The binder covered a sheet of strands and a neighbouring stretch of helix and loop on a DUF2442 domain-containing protein from the Bacteroidota/Chlorobiota group. This surface mixed hydrophobic patches with charged side chains.

Target sequence: MSKLLNTEITIVKYKIVPSKFGGNRLDLQIKLNGELRVTWTSSEVLIGMIKDIPAEGFPFSTIIKKVNDQHYEFT

Starting antibody Fv: VH: QVQLQESGPGLVEPSGTLSLTCAVSGGSIFSRSTWTWVRQTPGTGLEWIGEIINGRLTFYNPSLKSRVTISVDKSKNQFSLKLSSVIAADTAAYYCARNEYGEESVYYWGQGTLVTVSS VL: DIQMTQSPSSLSASVGDRVSITCRASQNIYDYLNWYQQKPGKAPKLLINAASRLQSGVPSRVSGSGSGTDFTLTISSLQSEDFATYYCQQEYIPPLTFGQGTKVEIK

Modelled complex:
Amino acid sequence: MSKLLNTEITIVKYKIVPSKFGGNRLDLQIKLNGELRVTWTSSEVLIGMIKDIPAEGFPFSTIIKKVNDQHYEFT
Amino acid sequence: QVQLQESGPGLVEPSGTLSLTCAVSGGSIFSRSTWTWVRQTPGTGLEWIGEIINGRLTFYNPSLKSRVTISVDKSKNQFSLKLSSVIAADTAAYYCARNEYGEESVYYWGQGTLVTVSS
Amino acid sequence: DIQMTQSPSSLSASVGDRVSITCRASQNIYDYLNWYQQKPGKAPKLLINAASRLQSGVPSRVSGSGSGTDFTLTISSLQSEDFATYYCQQEYIPPLTFGQGTKVEIK
């Protein structure tokens, strides 16, 4: 995740997976520079934001910002 | 309950175009889903042909990319496969599939349809 | 492309036996590995997602393990309904690719 911060990426789809120790993992399929790859995060803020995006909102382009040490956001 | 059904001609002449439709019931083709075509032969096994995501973004197997088109008919809630310039090796069972993504991943498959390329 | 190599290509076993099928990916696919069961004339049925996550309605005698490049499907006590062909499939990046299959015959 951290090496993708402040870079424009396209979010193609996502999956929310239960974590072994409680909480959730957000898996993202992204497009960066024409290439597909997968990245993941445990950010509750990103999980909350992505759940609010309707199906018609995918795919979407974003720049992920680190707001503080515990907080990422889509922009 | 989402259900998928393949349809189309079972016989295609060499150099022609294989054309299949997958009818989707019990859900919208514009849901949080990946809509997929896969084919199967005894000689090559299962082969992913490509997918359309949310009815808008397509990815194709590089081995077929020059000959394949996957598209959506919004009014009929269907997605389709066209494979041009077919040869005998394109004879296979063709399946459509849906993979829901998001909070829960659910996988659905059609029953498959055999397409024969007859020389 | 990520190649998936499955072994054995076939096996014969008796009801009650423990059987294992292995799948090797040509590169790291983390846990993005699915297992399917296919019976003659039917579409593949997903058994295991994410290497080890059992799908709803799949009996607990079926399990999956592994990560990275090496994965195993295990049936702990084979039943007559487990006669089928099994496929692994990577879901890490397109093109999505399948193993060649393992035919399980029950004696």
């Amino acid at each position: 995740m951290s090496k993708l911060l402040n870079t424009e990426i396209t979010i193609v789809k996502y999956k929310i997976v239960p974590s072994k120790f409680g909480g959730n993992r957000l898996d993202l399929q992204i497009k960066l520079n024409g290439e597909l790859r997968v990245t993941w995060t445990s950010s509750e803020v990103l999980i909350g934001m992505i759940k609010d995006i309707p199906a018609e909102g995918f795919p979407f382009s974003t720049i992920i910002k680190k707001v503080n040490d515990q907080h990422y956001e889509f922009t | 309950q989402v259900q998928l059904q393949e349809s189309g001609p079972g016989l295609v002449e060499p150099s022609g175009t294989l054309s299949l439709t997958c009818a989707v019931s019990g859900g919208s083709i514009f849901s949080r889903s990946t809509w997929t075509w896969v084919r199967q032969t005894p000689g090559t096994g299962l082969e992913w042909i490509g997918e359309i995501i949310n009815g808008r973004l397509t990815f194709y197997n590089p081995s077929l990319k020059s000959r394949v088109t996957i598209s959506v008919d919004k009014s009929k809630n269907q997605f389709s496969l066209k494979l041009s310039s077919v040869i005998a090796a394109d004879t296979a069972a063709y399946y459509c599939a849906r993979n829901e993504y998001g909070e829960e991943s659910v996988y659905y498959w059609g029953q498959g349809t055999l397409v024969t390329v007859s020389s | 492309d990520i190649q998936m190599t499955q072994s054995p290509s076939s096996l014969s076993a008796s009801v009650g036996d423990r059987v294992s099928i292995t799948c090797r990916a040509s590169q790291n696919i983390y846990d993005y590995l699915n297992w399917y069961q296919q019976k003659p004339g039917k579409a593949p049925k997903l058994l295991i997602n994410a290497a080890s996550r059992l799908q709803s309605g799949v009996p607990s005698r079926v399990s999956g393990s592994g990560s990275g490049t090496d994965f195993t499907l295990t049936i702990s006590s084979l039943q007559s309904e487990d006669f089928a062909t099994y496929y692994c499939q990577q879901e890490y990046i397109p093109p999505l690719t399948f193993g060649q299959g393992t035919k399980v015959e029950i004696k």

The prefixes H: and L: mark the binder's heavy and light chains, each numbered sequentially, and target residues carry no prefix. The heavy chain lay against V12 to I16 and K51 to P59, while the light chain covered R25, D27 and L36 to W40. All structures and binding outcomes here were computed rather than measured. Each design was made from the running best, initially the starting Fv, and compared with it.

## Design 1: L:I93L

Under the L:I93L substitution in CDR-L3, interaction with the target was predicted to be favoured. Isoleucine had only grazed L36 and R37, whereas leucine packed against both, perhaps because it branches farther from the backbone. The heavy chain also gained backbone hydrogen bonds to A55 and P59. This became the running best.

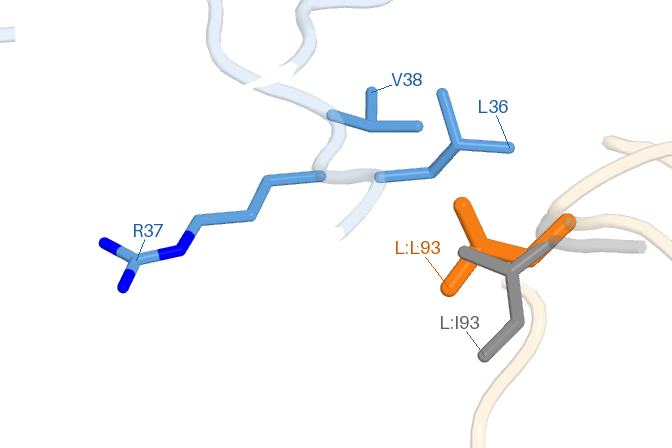
L:I93L beside L36, R37 and V38, with the old side chain gray, the new one orange and target residues blue. Throughout, dashed lines are the polar contacts of just the one model drawn; the text follows the consensus of the predictions, so the two can differ.

## Design 2: H:G102K

In CDR-H3, H:G102K reduced predicted binding. Glycine had formed backbone-to-backbone hydrogen bonds with Y14 and I16, but lysine lost them and merely brushed I16. Such close pairing with a target strand probably left little room for a side chain.

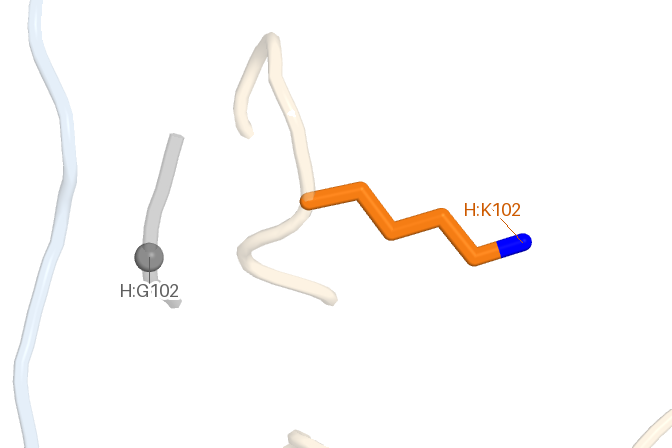
H:G102K, with the old binder laid onto the new pose and no target residue near enough to be drawn.

## Design 3: H:E103S

The H:E103S variant's modelled grip was looser than before. This CDR-H3 glutamate had packed against K51 and formed a salt bridge with it. Serine, short and uncharged, kept neither interaction, which probably explained the decline.

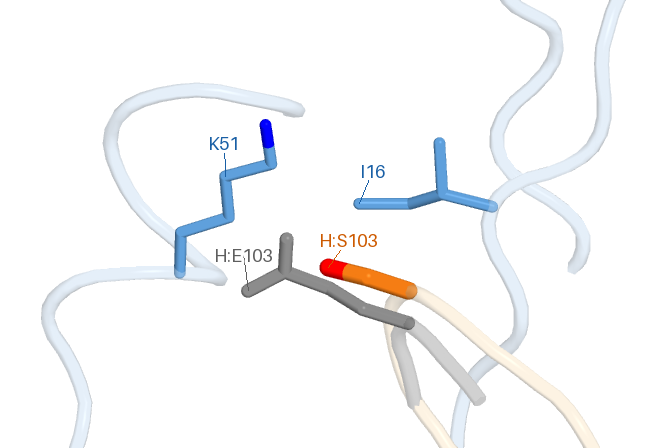
H:E103S with I16 and K51.

## Design 4: L:Y32I

Predicted engagement of the target by the L:Y32I variant waned. The CDR-L1 tyrosine had hydrogen-bonded to D27 and packed against D27 and V38. Isoleucine only skimmed V38, suggesting that this site needed the ring's reach, its hydroxyl or both.

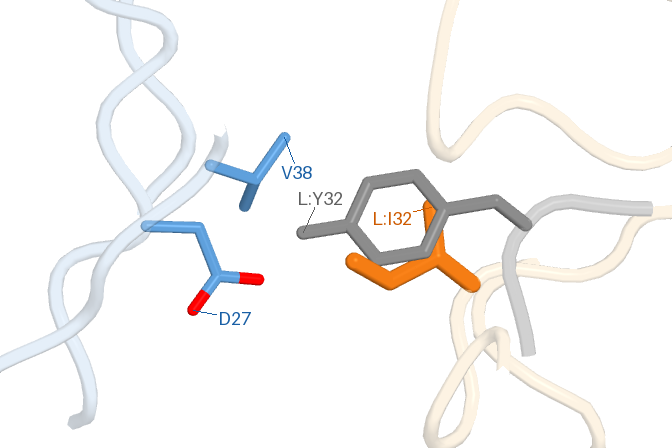
L:Y32I with D27 and V38.

## Design 5: H:Y101D

With H:Y101D in CDR-H3, the computed interaction was disfavoured. Tyrosine had rested against K13, Y14 and F58, while aspartate retained only K13. A small charged group appeared to be a poor partner for the aromatic residues, even with a lysine nearby.

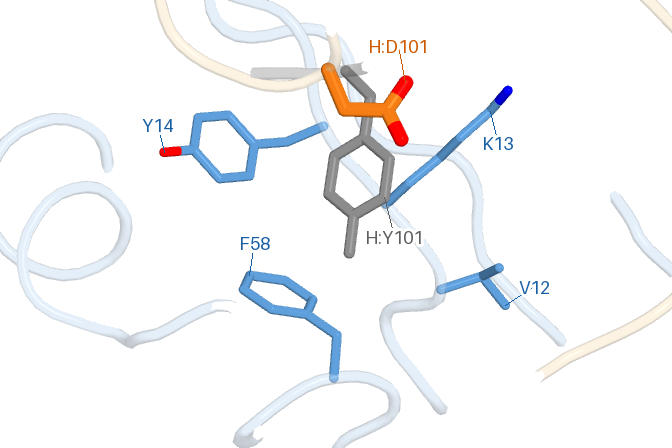
H:Y101D with V12, K13, Y14 and F58.

## Design 6: H:Y101F

At the same position, H:Y101F boosted predicted binding. Phenylalanine preserved the packing against K13, Y14 and F58, while H:I53 gained contact with F58 and H:F30 with E56. The ring seemed to be the useful part, and removing its hydroxyl may have let neighbours settle closer. The substitution was carried forward.

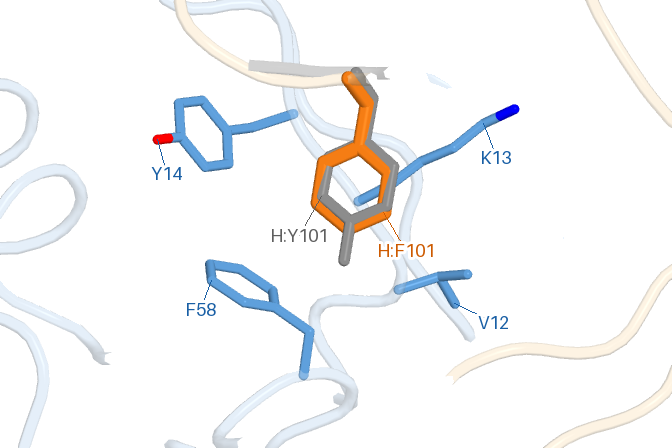
H:Y101F with V12, K13, Y14 and F58.

## Design 7: H:I53Y

The H:I53Y variant's predicted hold was far looser than that of the running best. Isoleucine in CDR-H2 had packed against F58, but tyrosine made only glancing contact with F58 and A55. The larger, rigid side chain probably could not fit the same space.

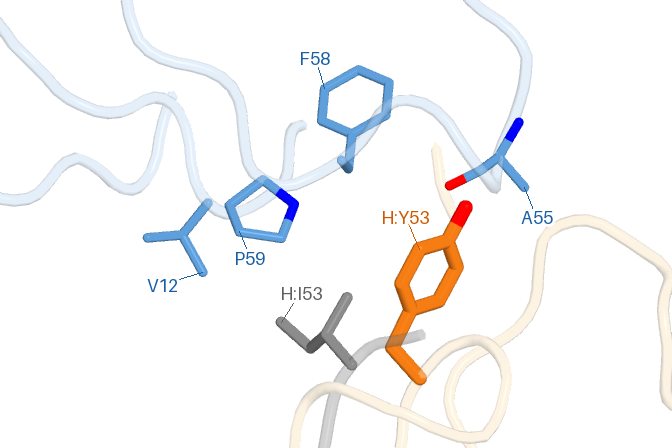
H:I53Y with V12, A55, F58 and P59.

## Design 8: H:I53V and L:L93E

With H:I53V and L:L93E together, modelled engagement waned sharply. Valine packed against V12 instead of F58, and glutamate gave up leucine's contacts with L36 and R37 without finding a stable partner. H:R32 also lost hydrogen bonds to Y14 and K51. Either substitution could have been responsible.

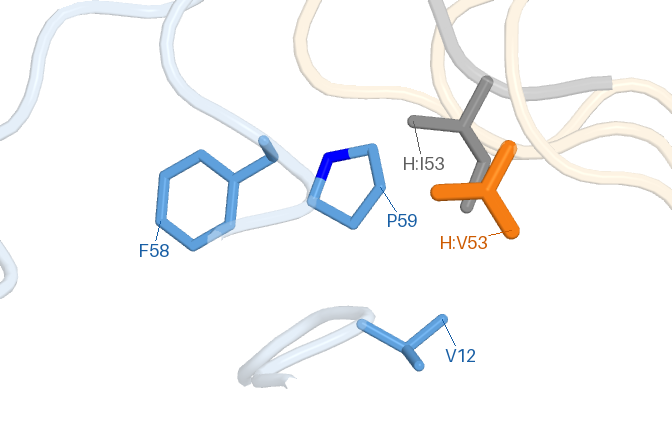
H:I53V with V12, F58 and P59.

## Design 9: H:L57F and H:F59W

Under the CDR-H2 pair H:L57F and H:F59W, interaction was expected to be favoured. H:F57 kept leucine's contacts with V12 and P59 and added L36. H:W59 retained L36 and exchanged V12 for K31, while H:T34 came against K13. The larger rings plausibly covered this hydrophobic patch more fully, and both entered the running best.

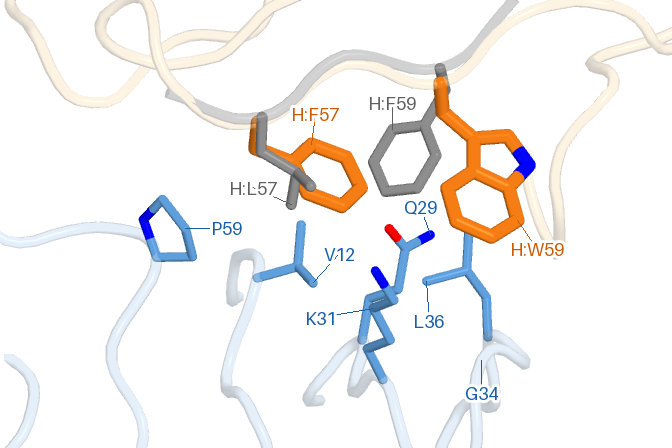
H:L57F and H:F59W with V12, Q29, K31, G34, L36 and P59.

## Design 10: H:F57L

The reversion H:F57L lowered computed binding. Leucine still met V12 and P59 but no longer reached L36, and H:T34 lost K13. This isolated a benefit from H:F57 alongside H:W59, although the tryptophan's own contribution remained unknown.

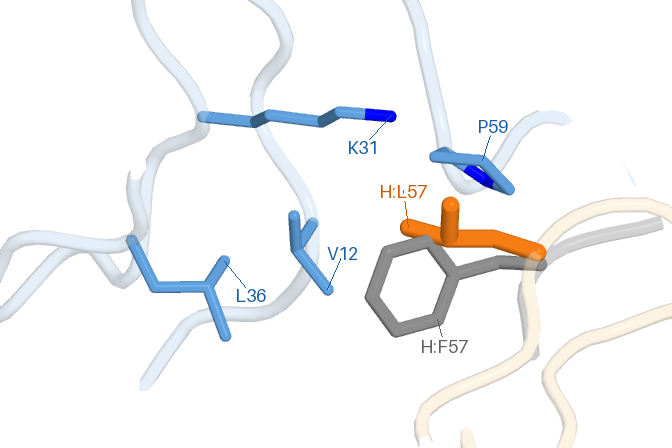
H:F57L with V12, K31, L36 and P59.

## Design 11: L:Y30R

The L:Y30R variant's predicted grip was about as tight as before. This CDR-L1 position traded packing against W40 for a salt bridge with D27, but placed a positive charge near R25. Gains and losses may have cancelled, and tyrosine was retained.

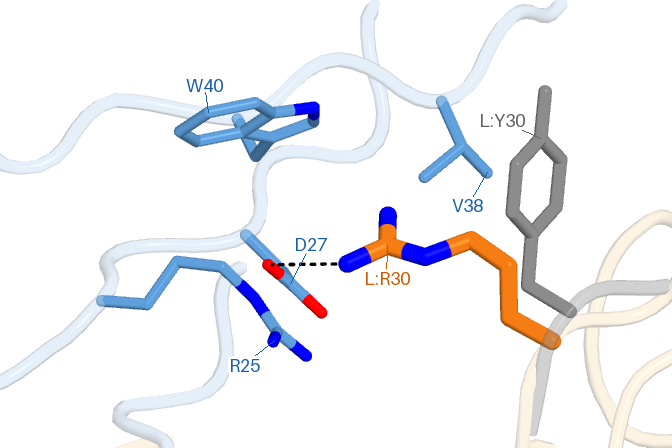
L:Y30R with R25, D27, V38 and W40.

## Design 12: H:F101Q and L:R53L

Computed engagement fell steeply with H:F101Q and L:R53L. Glutamine kept K13 and Y14 and hydrogen-bonded to the Y14 backbone, but lost F58. In CDR-L2, leucine gave up arginine's packing against P18. The loss of F58 echoed H:Y101D, although the two substitutions' effects could not be separated.

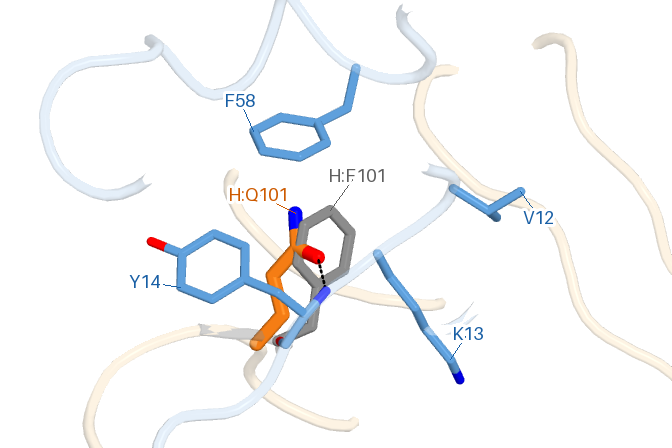
H:F101Q with V12, K13, Y14 and F58.

## Design 13: L:Y30L

Under L:Y30L, the predicted interaction was essentially unaffected. Leucine lost the W40 contact and made no lasting replacement. Together with L:Y30R, this suggested that packing against W40 contributed little. The running best was unchanged.

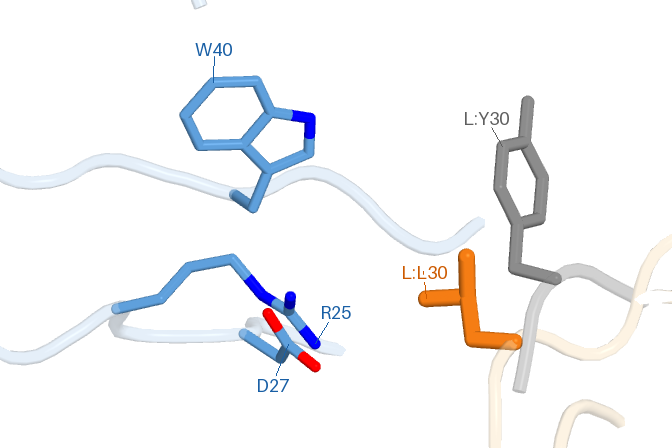
L:Y30L with R25, D27 and W40.

## Design 14: H:R32Y and L:P94W

Combining H:R32Y and L:P94W did not appreciably alter modelled binding. In CDR-H1, tyrosine lost arginine's hydrogen bonds to Y14 and the I53 backbone, instead packing against P54 and A55 and bonding to the A55 backbone. In CDR-L3, tryptophan extended proline's L36 contact to Q29, R37 and V38, with a backbone hydrogen bond to L36. A gain at one site may have masked a loss at the other, and neither was kept.

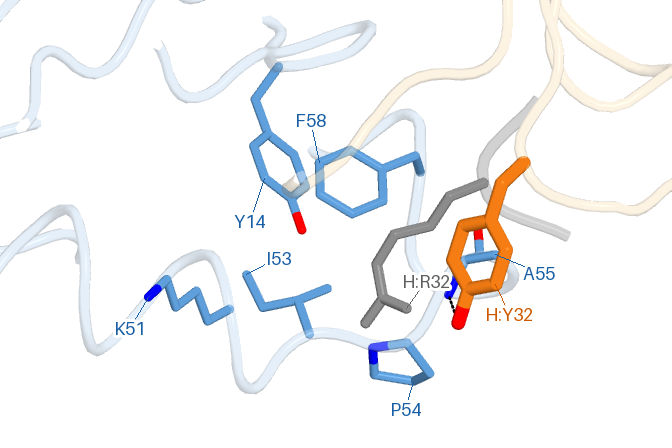
H:R32Y with Y14, K51, I53, P54, A55 and F58.

## Design 15: H:G102R and L:D31E

With H:G102R and L:D31E, the expected grip was much looser. Arginine, like lysine earlier, abolished glycine's backbone bonds to Y14 and I16. Glutamate in CDR-L1 preserved the R25 salt bridge but approached the similarly charged D27. Both changes could have contributed.

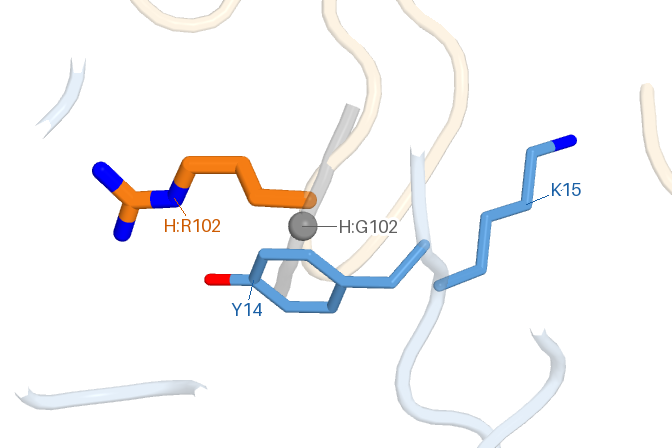
H:G102R with Y14 and K15.

## Design 16: L:Y92I

Predicted engagement by the L:Y92I variant persisted almost unchanged. The CDR-L3 tyrosine had packed against V38, whereas isoleucine only brushed V38 and Q29. That packing therefore seemed dispensable, but the substitution offered no advantage and was not kept.

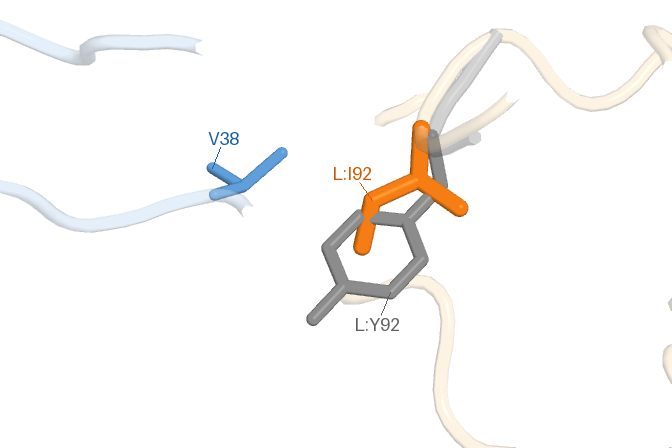
L:Y92I with V38.

## Design 17: H:N54S and L:D31L

Under H:N54S and L:D31L, the modelled interaction was strongly disfavoured. Serine in CDR-H2 kept asparagine's hydrogen bond to the F58 backbone but lost the bond to A55 and the packing against E56. Leucine removed the R25 salt bridge. With polar contacts lost on both chains, neither substitution could be singled out.

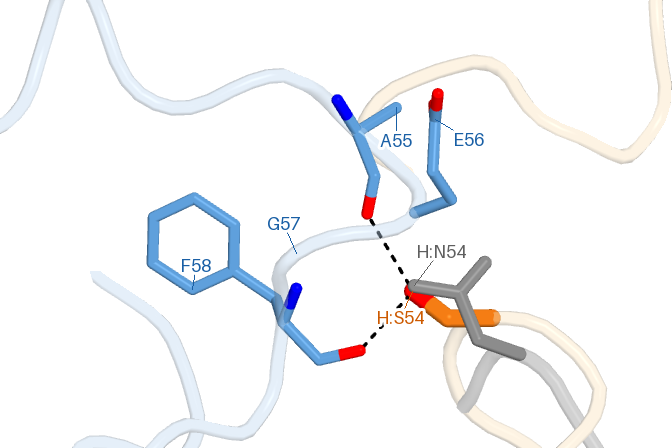
H:N54S with A55, E56, G57 and F58.

## Design 18: H:N54I

On its own, H:N54I greatly reduced predicted binding. Isoleucine could not replace the amide's hydrogen bonds to the A55 and F58 backbone, and neighbouring H:R56 lost its bonds to E56 and F58. Asparagine thus appeared to support a wider polar network.

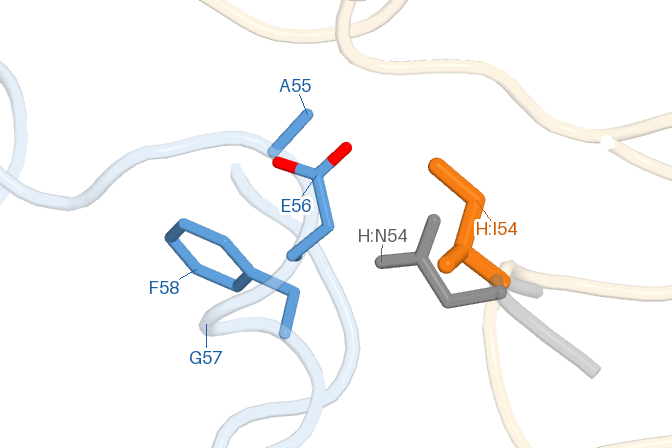
H:N54I with A55, E56, G57 and F58.

## The final design and its target

Design 9 was the overall best, carrying L:I93L, H:Y101F, H:L57F and H:F59W. It was predicted to bind far better than the starting Fv, with a confidently modelled interface.

Final sequence: VH: QVQLQESGPGLVEPSGTLSLTCAVSGGSIFSRSTWTWVRQTPGTGLEWIGEIINGRFTWYNPSLKSRVTISVDKSKNQFSLKLSSVIAADTAAYYCARNEFGEESVYYWGQGTLVTVSS VL: DIQMTQSPSSLSASVGDRVSITCRASQNIYDYLNWYQQKPGKAPKLLINAASRLQSGVPSRVSGSGSGTDFTLTISSLQSEDFATYYCQQEYLPPLTFGQGTKVEIK

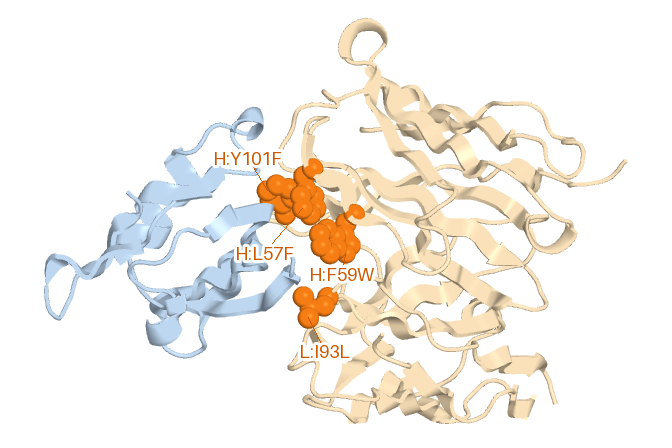
The final complex, with the target pale blue, the binder pale orange and side chains that differ from the start as orange spheres.

The predictions favoured well-fitted hydrophobic side chains: H:F101 against Y14 and F58, H:I53 against V12 and F58, H:F57 across V12, L36 and P59 with H:W59 alongside, and L:L93 against L36 to V38.

They also favoured keeping specific polar contacts: the H:G102 backbone paired with Y14 and I16, H:N54 bonded to the A55 and F58 backbone, H:E103 opposite K51, and L:Y32 reaching D27. The salt bridge from L:D31 to R25 may have helped but was never tested alone. L:Y30 and L:Y92 tolerated the replacements tried.

The changes to avoid, according to these predictions, were a long side chain at H:G102, a bulky ring at H:I53, a small charged or polar group in place of the H:F101 ring, and the removal of hydrogen-bonding or charged groups from H:N54, L:Y32 and H:E103.